Designing a nanobody against the pilus assembly protein PilZ

The target is PilZ from Bacillaceae, possibly a single domain of it: MIKAGMELTLELDRENKRESFKAKIADYAENKIYITYPVGNESNQVIFLLKEEELFANFIDKDSGDAYLFRTKVLGQMKNKIPLLILFFPSEDRLMKIQRREFVRVKTALDASLKISGTYFPTVTKDISAGGCSIINRHTQIKKGELGEVLLVLPFSSKDYLYLTLPCRVVRNFEKSKMHLISLQFLNLSSQEQQQLTRFTFEKQLEYRKRGLGEIN

The starting nanobody, numbered sequentially rather than by an antibody scheme, is: QVQLVESGGGLVQPGGSLRLSCAASGIGSSIDDAGWYRQAPGKQRELVARSSKDGTTEYADSVKGRFTISRDNDKSTVYLQMNSLKPEDTAVYYCNILLFFLSINFQYDSWGQGTQVTVSS

Backbone model:
């Protein structure tokens, strides 16, 4: 259930560039939501949306904690003490309820370096998500609960590289197939870092689906 | 909840044509990846064709040049045009739609119920 003062997150794909924005719900009526002008999650700058521009929106129901996602469009704008945008609010049956959210996780080998207590451990990931990764441990016994930083090298399909240095916690130390593995949880991710990791994991999933078809004629 | 409605299957003679449709109400132009899969009796489900948001298409070797995947984003519909059908194309055909939501780090991966295609003289 939406209420005035709630945060609304917008997601827009312009020319295959997906971006997210924050706004506040100022008011609502049947089939309409009135929001403040959206501010980019990375830029912190106001963005202007065009009339009839289609996008997705989501909000979190405070009582249940569930996310609600819906398709919307810009109906127009108005001024009521402050400038507002008017969005289409669909009927309840058009809301997609998401009760549990798990980070998309991909199996990929990324160059990495784990720093714990001033010591660096160069390594390779086994998998990654926006919430954490697992790495190969070839050096010392690293214990559950230890805090550190992990440097990750993310190669995008554009051949651009992204270097992330993320605070992390060791949440699992285990052995599989005679190989020692460590599961890391990322800590205190910025909205930008989470978005970058999410984009990377989605891109990898699409790449793997293409490889599944294109492997061996 | 996204609902997928498949149609266009049926019985056809060898060399004939069918057009399958998969209507995906509520998500139109936002589909990141769409595909058609098929499963013949006693066999595993296999990919037939897929289309990515950027316009890239891929086809199984057994259907290249005969089948064409396409989209109509305004109608939230994915199509499979099947020409020069052969008896070995007989299967249940399934639509699959993949949709990513960046702002909530969520993947929606949805399948249709399937439509029967039978190629028989």
């Amino acid at each position: 259930m939406i209420k005035a003062g709630m945060e609304l997150t917008l997601e827009l794909d312009r020319e295959n560039k997906r971006e997210s924005f924050k706004a506040k719900i100022a008011d609502y009526a049947e089939n309409k939501i009135y929001i403040t002008y959206p501010v980019g999650n990375e830029s912190n700058q106001v963005i202007f949306l065009l009339k009839e521009e289609e996008l997705f929106a989501n909000f979190i129901d405070k009582d249940s904690g569930d996310a609600y996602l819906f398709r919307t469009k810009v109906l127009g704008q108005m001024k009521n003490k402050i400038p507002l945008l008017i969005l289409f609010f669909p009927s309840e049956d058009r809301l997609m309820k998401i009760q549990r959210r798990e980070f998309v996780r991909v199996k990929t080998a990324l160059d990495a370096s784990l720093k714990i207590s001033g010591t660096y451990f160069p390594t390779v990931t086994k998998d990654i998500s926006a919430g954490g990764c697992s790495i190969i441990n070839r050096h010392t016994q690293i214990k559950k609960g230890e805090l550190g930083e992990v440097l990750l090298v993310l190669p995008f399909s554009s051949k651009d590289y992204l270097y992330l240095t993320l605070p992390c916690r060791v949440v699992r130390n285990f052995e599989k197939s005679k190989m020692h593995l460590i599961s890391l949880q990322f800590l205190n991710l910025s909205s930008q870092e989470q978005q970058q990791l999410t984009r990377f994991t989605f891109e990898k999933q699409l790449e793997y689906r293409k490889r599944g078809l294109g492997e061996i004629n | 909840q996204v609902q997928l409605v498949e149609s266009g299957g049926g019985l056809v003679q060898p060399g004939g044509s069918l057009r399958l449709s998969c209507a995906a109400s509520g998500i139109g132009s936002s589909i990141d990846d769409a595909g058609w899969y098929r499963q013949a009796p006693g066999k595993q489900r296999e990919l037939v064709a897929r289309s990515s948001k950027d316009g890239t298409t891929e086809y199984a070797d057994s259907v290249k040049g005969r089948f064409t995947i396409s989209r109509d984003n305004d109608k939230s519909t994915v199509y499979l045009q099947m020409n020069s059908l052969k008896p070995e194309d007989t299967a249940v055909y399934y639509c699959n739609i993949l949709l990513f939501f960046l702002s909530i780090n969520f993947q929606y991966d949805s399948w249709g119920q399937g439509t029967q295609v039978t190629v028989s003289s």

All structures and binding effects here are computed estimates that only experiments could confirm.

What happens to binding when the binder carries L102N? It probably deteriorates. Leu102, in the binder's CDR3 loop, lies against the target's Arg18, Gln195, Thr198 and Arg199, and its backbone hydrogen-bonds to Glu11. With asparagine, the complex cannot be modelled reliably. Those target residues are polar, but their side chains contain carbon stretches that likely suit leucine better than an amide. The starting design remains the parent sequence, the best so far.

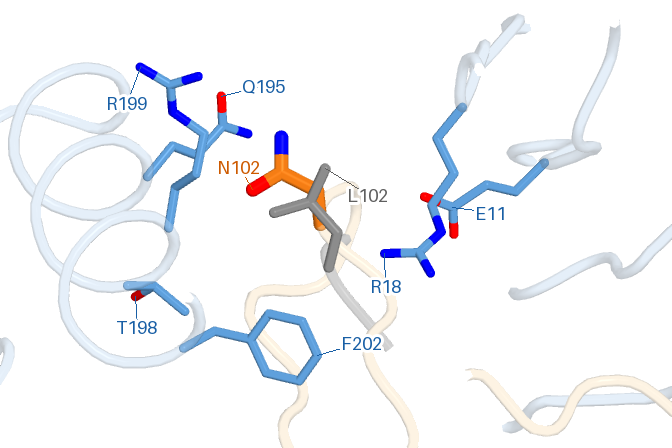
L102N beside target Glu11, Arg18, Gln195, Thr198 and Arg199, with the old side chain gray, the new one orange and target residues blue. Dashes in these pictures mark polar contacts in a single prediction; the discussion ignores those that don't recur across predictions.

Do D33T and R50M together bring about stronger binding than the parent sequence? No, predicted binding weakens. The binder's Asp33, in CDR1, forms a salt bridge with the target's Arg209 and touches Leu206. Its Arg50, in CDR2, rests against the target's Arg209 and Lys210 despite their like charge. The variant has no dependable pose. Losing the bridge and packing may outweigh any relief from repulsion, but the substitutions cannot be judged separately, and neither is kept.

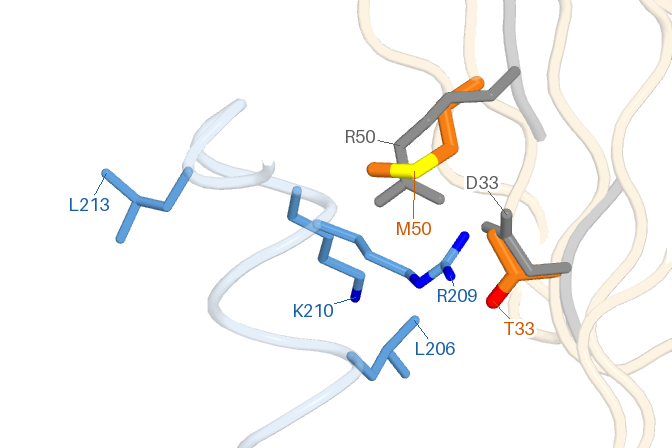
D33T and R50M near target Leu206, Arg209 and Lys210.

Does I104F weaken binding? Yes, it is predicted to. In CDR3, Ile104 only grazes the target's Asn58 and Ile98, whereas phenylalanine presses against both, plus Ile60 and Ala67. Meanwhile, the binder's Asp33 and Asp54 lose their salt bridges to the target's Arg209 and Lys210. The larger ring may gain local contact at the expense of the overall fit, and isoleucine stays.

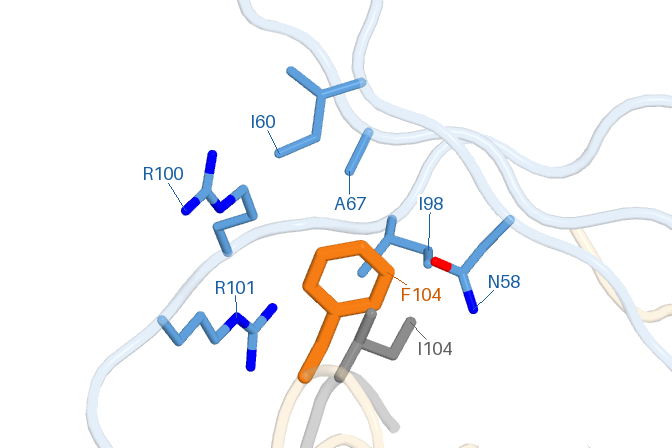
I104F among target Asn58, Ile60, Ala67 and Ile98.

How does binding respond to Y108L? It probably improves. Tyr108 in CDR3 hardly reaches the target's Met96, while leucine settles against it, a natural pairing of nonpolar side chains. The binder also shifts: the backbones of its Gly26 and Ser30 hydrogen-bond to the target's Arg71 and Arg18, Asp33 trades Arg209 for Lys210, and Asp54 loses its bridge. The benefit may therefore extend beyond the local packing. This variant becomes the parent sequence.

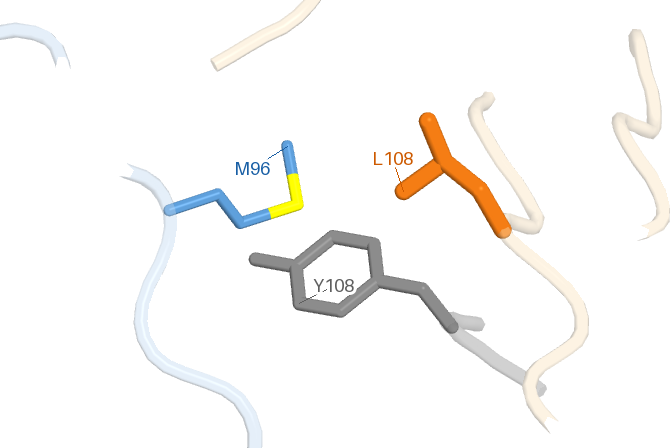
Y108L next to target Met96.

Does F101G bring about stronger binding? No, modelled binding weakens sharply. The ring of Phe101 in CDR3 covers the target's hydrophobic Phe56 and Leu69 and also meets Glu11 and Arg18. With glycine, no trustworthy pose emerges. Removing the side chain presumably takes away an anchor and loosens the loop, so phenylalanine is retained.

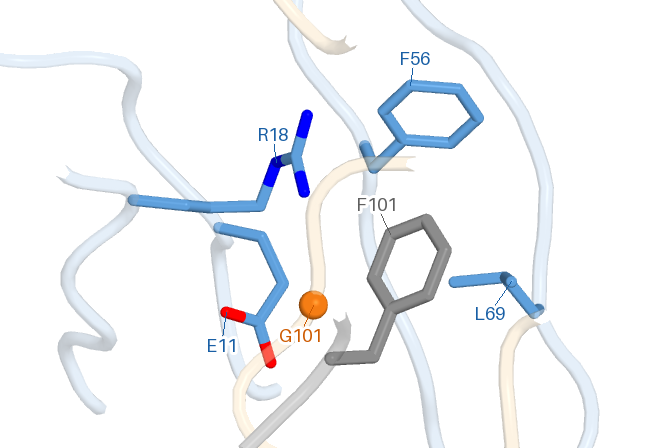
F101G laid onto the earlier design's pose, with target Glu11, Arg18, Phe56 and Leu69.

Does I104H weaken binding? Yes, and the predicted loss is large. In the current parent sequence, Ile104 nestles against the target's Asn58 and Ala67, whereas histidine leaves the binder's placement uncertain. Two different rings have now fared worse here, suggesting that the site prefers a compact aliphatic group, with histidine's polarity perhaps an added cost. Isoleucine stays.

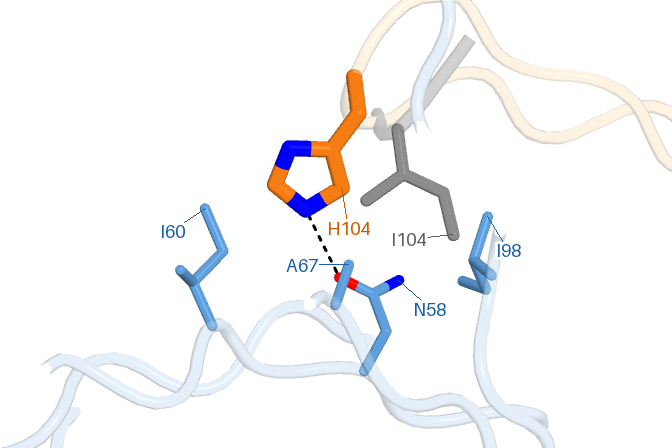
I104H near target Asn58, Ile60, Ala67 and Ile98.

What happens when the binder carries both S29L and L102I? Binding probably improves. Ser29 in CDR1 just brushes the target's Asp13, but leucine reaches Leu12, Arg18 and Phe56, adding hydrophobic contact. Ile102 keeps leucine's contacts with the target's Gln195, Thr198, Arg199 and Phe202, adds Arg18 and Glu19, and hydrogen-bonds to Glu11 through its backbone. The binder's Ser103 and Thr56 also gain hydrogen bonds, though Asp33 loses its salt bridge. Either substitution could be responsible, and both enter the parent sequence.

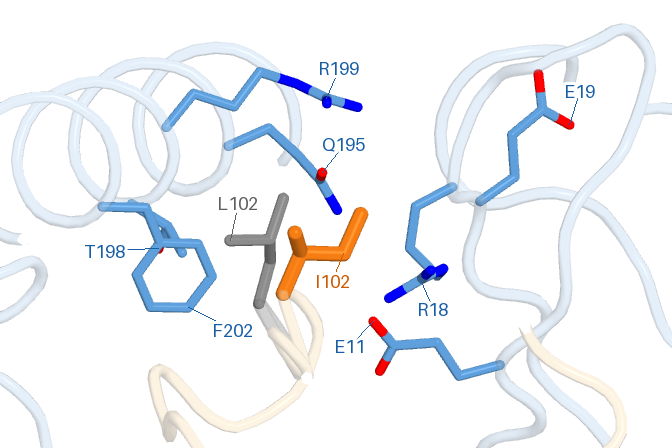
L102I among target Glu11, Arg18, Glu19, Gln195, Thr198, Arg199 and Phe202.

Does L98S bring about stronger binding than this parent sequence? No, binding is expected to weaken. Leu98 in CDR3 leans on the target's Arg209, while the shorter serine makes no lasting contact. The binder's contacts from Asp33 to the target's Leu206, and from Thr56 and Glu58 to Lys210, also disappear. Leucine seems to steady the binder against this helix, and it is kept.

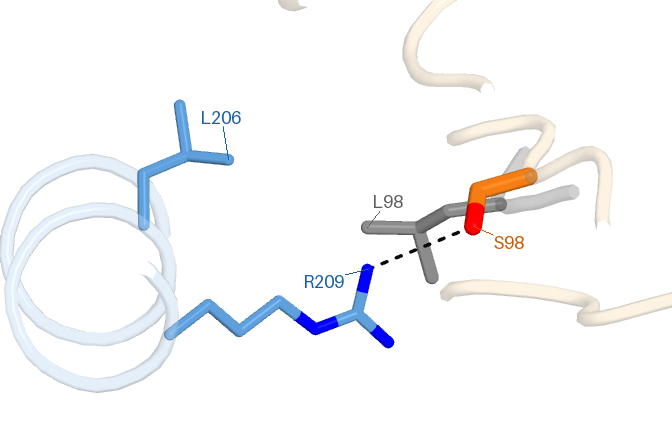
L98S near target Leu206 and Arg209.

Does L29F weaken binding? Yes, according to the prediction. Phenylalanine at this CDR1 position preserves leucine's contacts with the target's Leu12, Arg18 and Phe56 and adds Glu11 and Leu55. These contacts do not explain the decline, although a rigid ring may be harder to accommodate. Leucine remains.

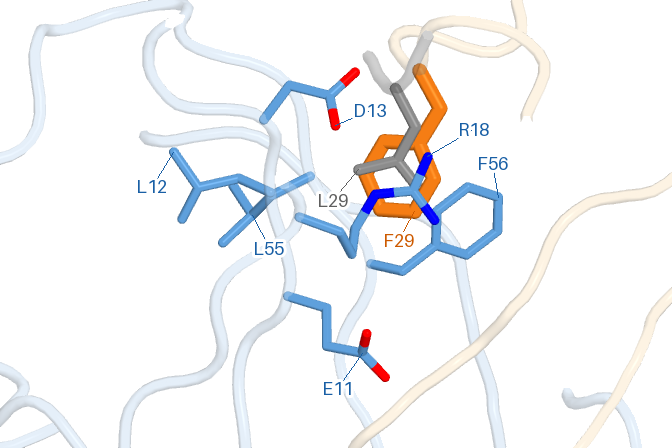
L29F among target Glu11, Leu12, Arg18, Leu55 and Phe56.

What do N105G and Q107E together do to binding? It probably stays level. In CDR3, Asn105 hydrogen-bonds to the backbone of the target's Val104 through both its own backbone and its side chain, and lies against Ala130 and Thr198. Gln107 only skims the target's Val104 and Gln205. Neither replacement holds a steady contact, so the unchanged result is hard to explain. The pair is not adopted.

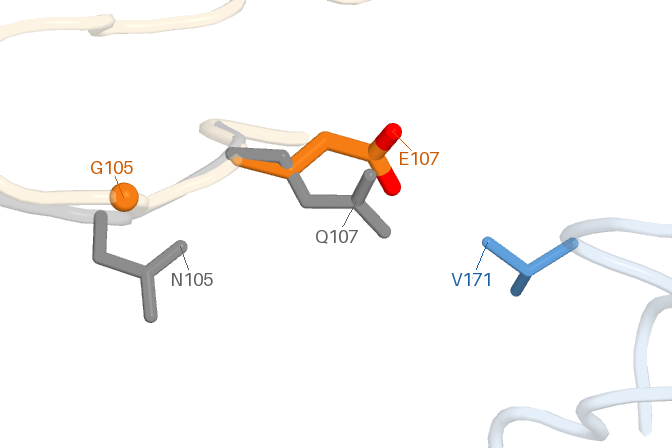
N105G and Q107E near target Val171, with the old binder laid onto the new pose.

Does D109E bring about stronger binding? No, predicted binding roughly matches that of the parent sequence. Aspartate and glutamate at this CDR3 position both form a salt bridge with the target's Arg209. The charge is preserved and the extra length appears to add nothing, so aspartate stays.

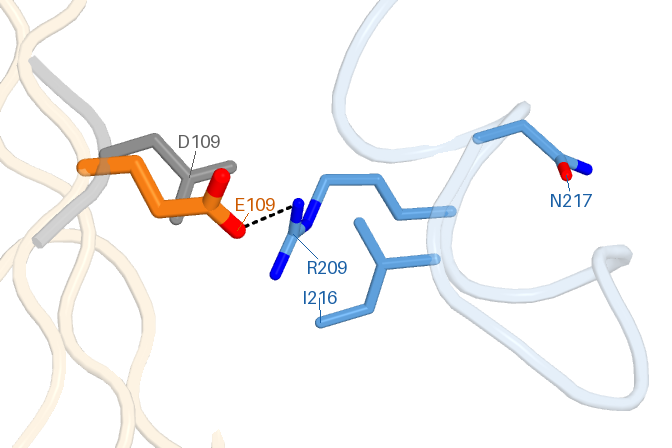
D109E beside target Arg209.

Does N105G on its own weaken binding? Yes, in the model it does. Glycine keeps the backbone pairing with the target's Val104 and hydrogen-bonds to Thr198, but lacks asparagine's side-chain hydrogen bond and packing. That loss, along with a more flexible loop, could account for the decline, though it leaves unclear why the same substitution was tolerated alongside Q107E. Asparagine is retained.

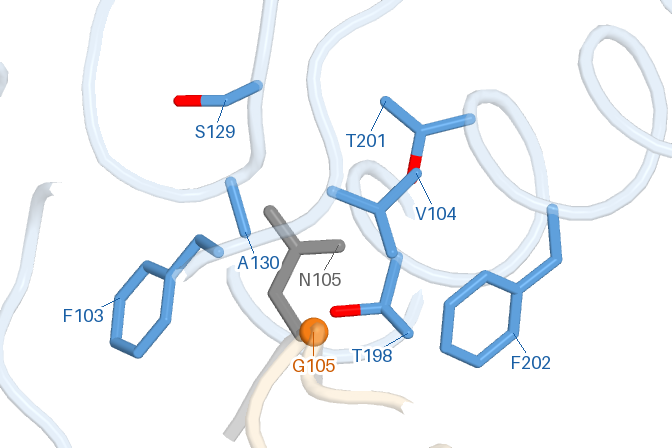
N105G near target Val104, Ala130 and Thr198.

What happens to binding with G26A and F100L? It probably deteriorates greatly. In CDR1, alanine loses the backbone hydrogen bond that Gly26 makes to the target's Arg71, and Leu29 comes away from the target's Leu12, Arg18 and Phe56. In CDR3, Leu100 keeps phenylalanine's backbone bond to the target's Arg18 and its contact with Phe202, and adds Leu206. Disturbance of CDR1 is a plausible cause, but either substitution could have produced it. Both are dropped.

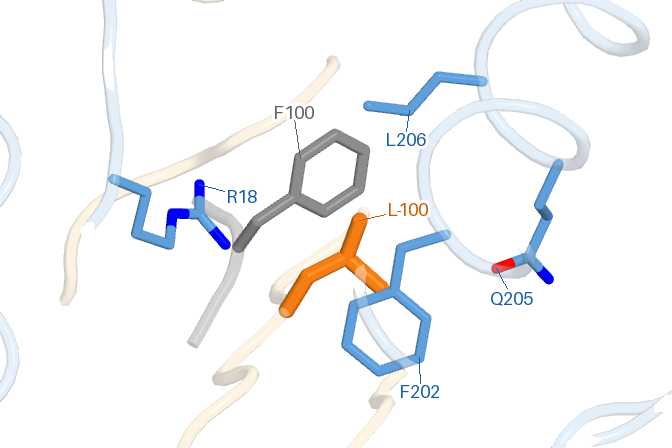
F100L near target Arg18, Phe202 and Leu206.

Do D32S and F106Y bring about stronger binding? No, computed binding weakens. Serine in CDR1 gives up the salt bridge between Asp32 and the target's Arg18. In CDR3, Phe106 sits on the target's nonpolar Leu69, Met96 and Ile98, while tyrosine keeps only Ile98 and meets Arg101. The binder shifts, and its Gly26 and Leu29 lose contacts. Both the missing charge and the added hydroxyl could contribute, and the parent sequence stands.

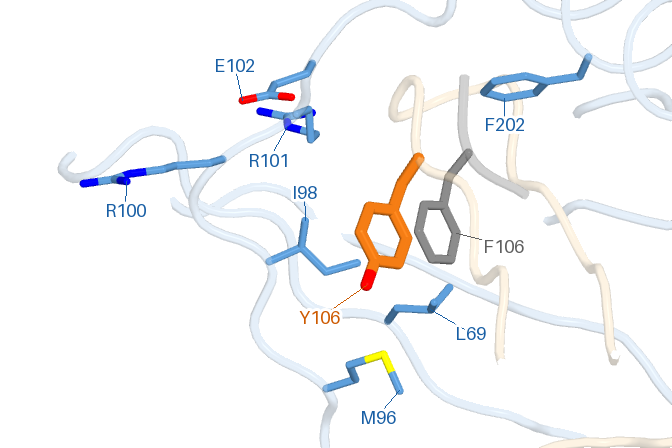
F106Y near target Leu69, Met96, Ile98 and Arg101.

Does Q107E on its own weaken binding? No, predicted binding looks unaffected. Glutamine's faint contact with the target's Val104 and Gln205 vanishes, and glutamate finds no steady partner. The pose changes, however, bringing the binder's Tyr37 and Leu47 to the target's Gly145, and its Asp61 to Lys143. A similar result from a different pose calls for caution in reading these contacts. Glutamine stays.

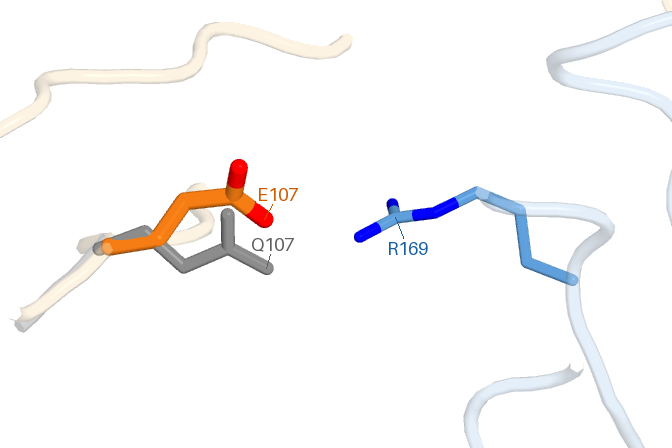
Q107E near target Arg169, with the old binder laid onto the new pose.

How does binding respond to N105S? It probably deteriorates severely. Serine touches the target's Gln194 and Thr198 but makes neither of asparagine's hydrogen bonds to Val104. The binder moves, its Gly26 and Leu29 lose contacts, and its Asp32 ends up near the like-charged target Asp13. Asparagine may help hold the loop in register, a job that a shorter polar side chain does poorly, and it is kept.

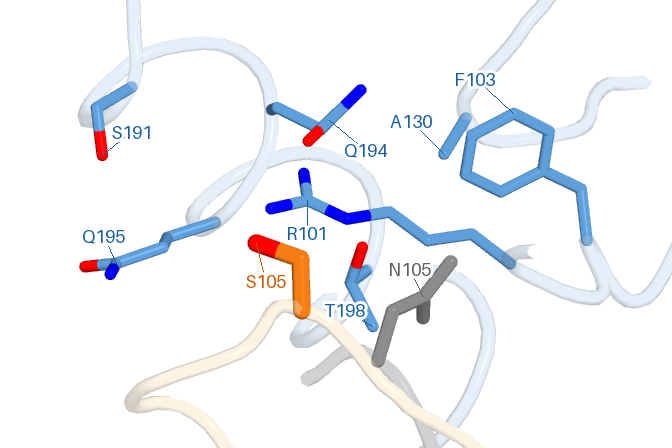
N105S near target Ala130, Gln194 and Thr198.

Do I27Q and F100S bring about stronger binding? No, binding is predicted to weaken greatly. Ile27 in CDR1 lightly touches the target's Glu54, Phe56 and Arg71, and glutamine is just as marginal, near Arg71 and Arg94. Ser100 retains the backbone bond to the target's Arg18 and some contact with Phe202, but the binder's Gly26 and Leu29 again lose contacts. Removing two hydrophobic side chains may unsettle the loops, though their separate effects are unknown. Neither substitution is kept.

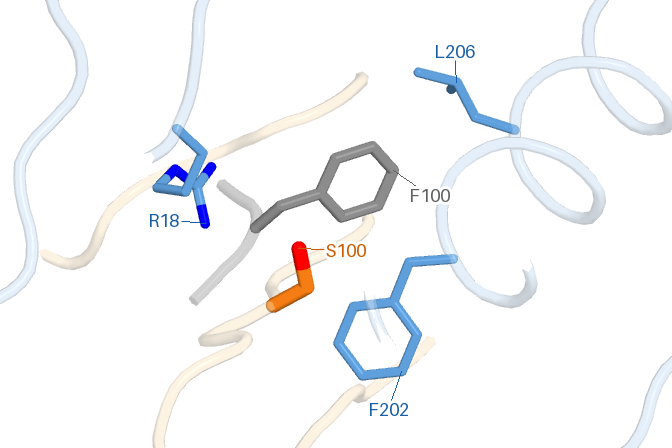
F100S near target Arg18, Phe202 and Leu206.

The best design overall carries S29L, L102I and Y108L. It is predicted to bind far better than the start, with moderate confidence in the modelled interface: QVQLVESGGGLVQPGGSLRLSCAASGIGLSIDDAGWYRQAPGKQRELVARSSKDGTTEYADSVKGRFTISRDNDKSTVYLQMNSLKPEDTAVYYCNILLFFISINFQLDSWGQGTQVTVSS

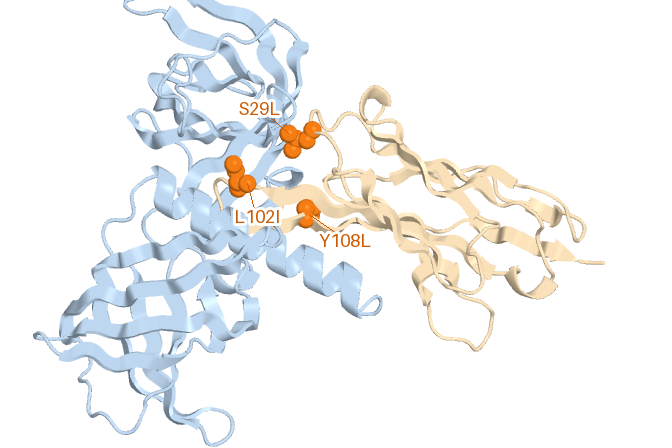
The final complex, with the target pale blue, the binder pale orange and the side chains that differ from the start as orange spheres.

What does this target want from a binder? The predictions favor a hydrophobic CDR3, with Phe101 over the target's Phe56 and Leu69, Ile102 against Gln195, Thr198, Arg199 and Phe202, Ile104 by Asn58 and Ala67, and Leu108 on Met96. They also favor Leu98 against the target's Arg209, Asn105 paired with the backbone of Val104, and either acidic residue at binder position 109 facing Arg209. In CDR1, Leu29 fits against the target's Leu12, Arg18 and Phe56. The binder's Gly26, Asp32, Asp33, Phe100 and Phe106 look worth keeping, though each was only changed as part of a pair.

The predictions argue against rings at binder positions 29 and 104, asparagine at 102, and smaller side chains at 98, 101 and generally 105. Across the rounds, a matching shape appears to matter more than simply touching additional target residues.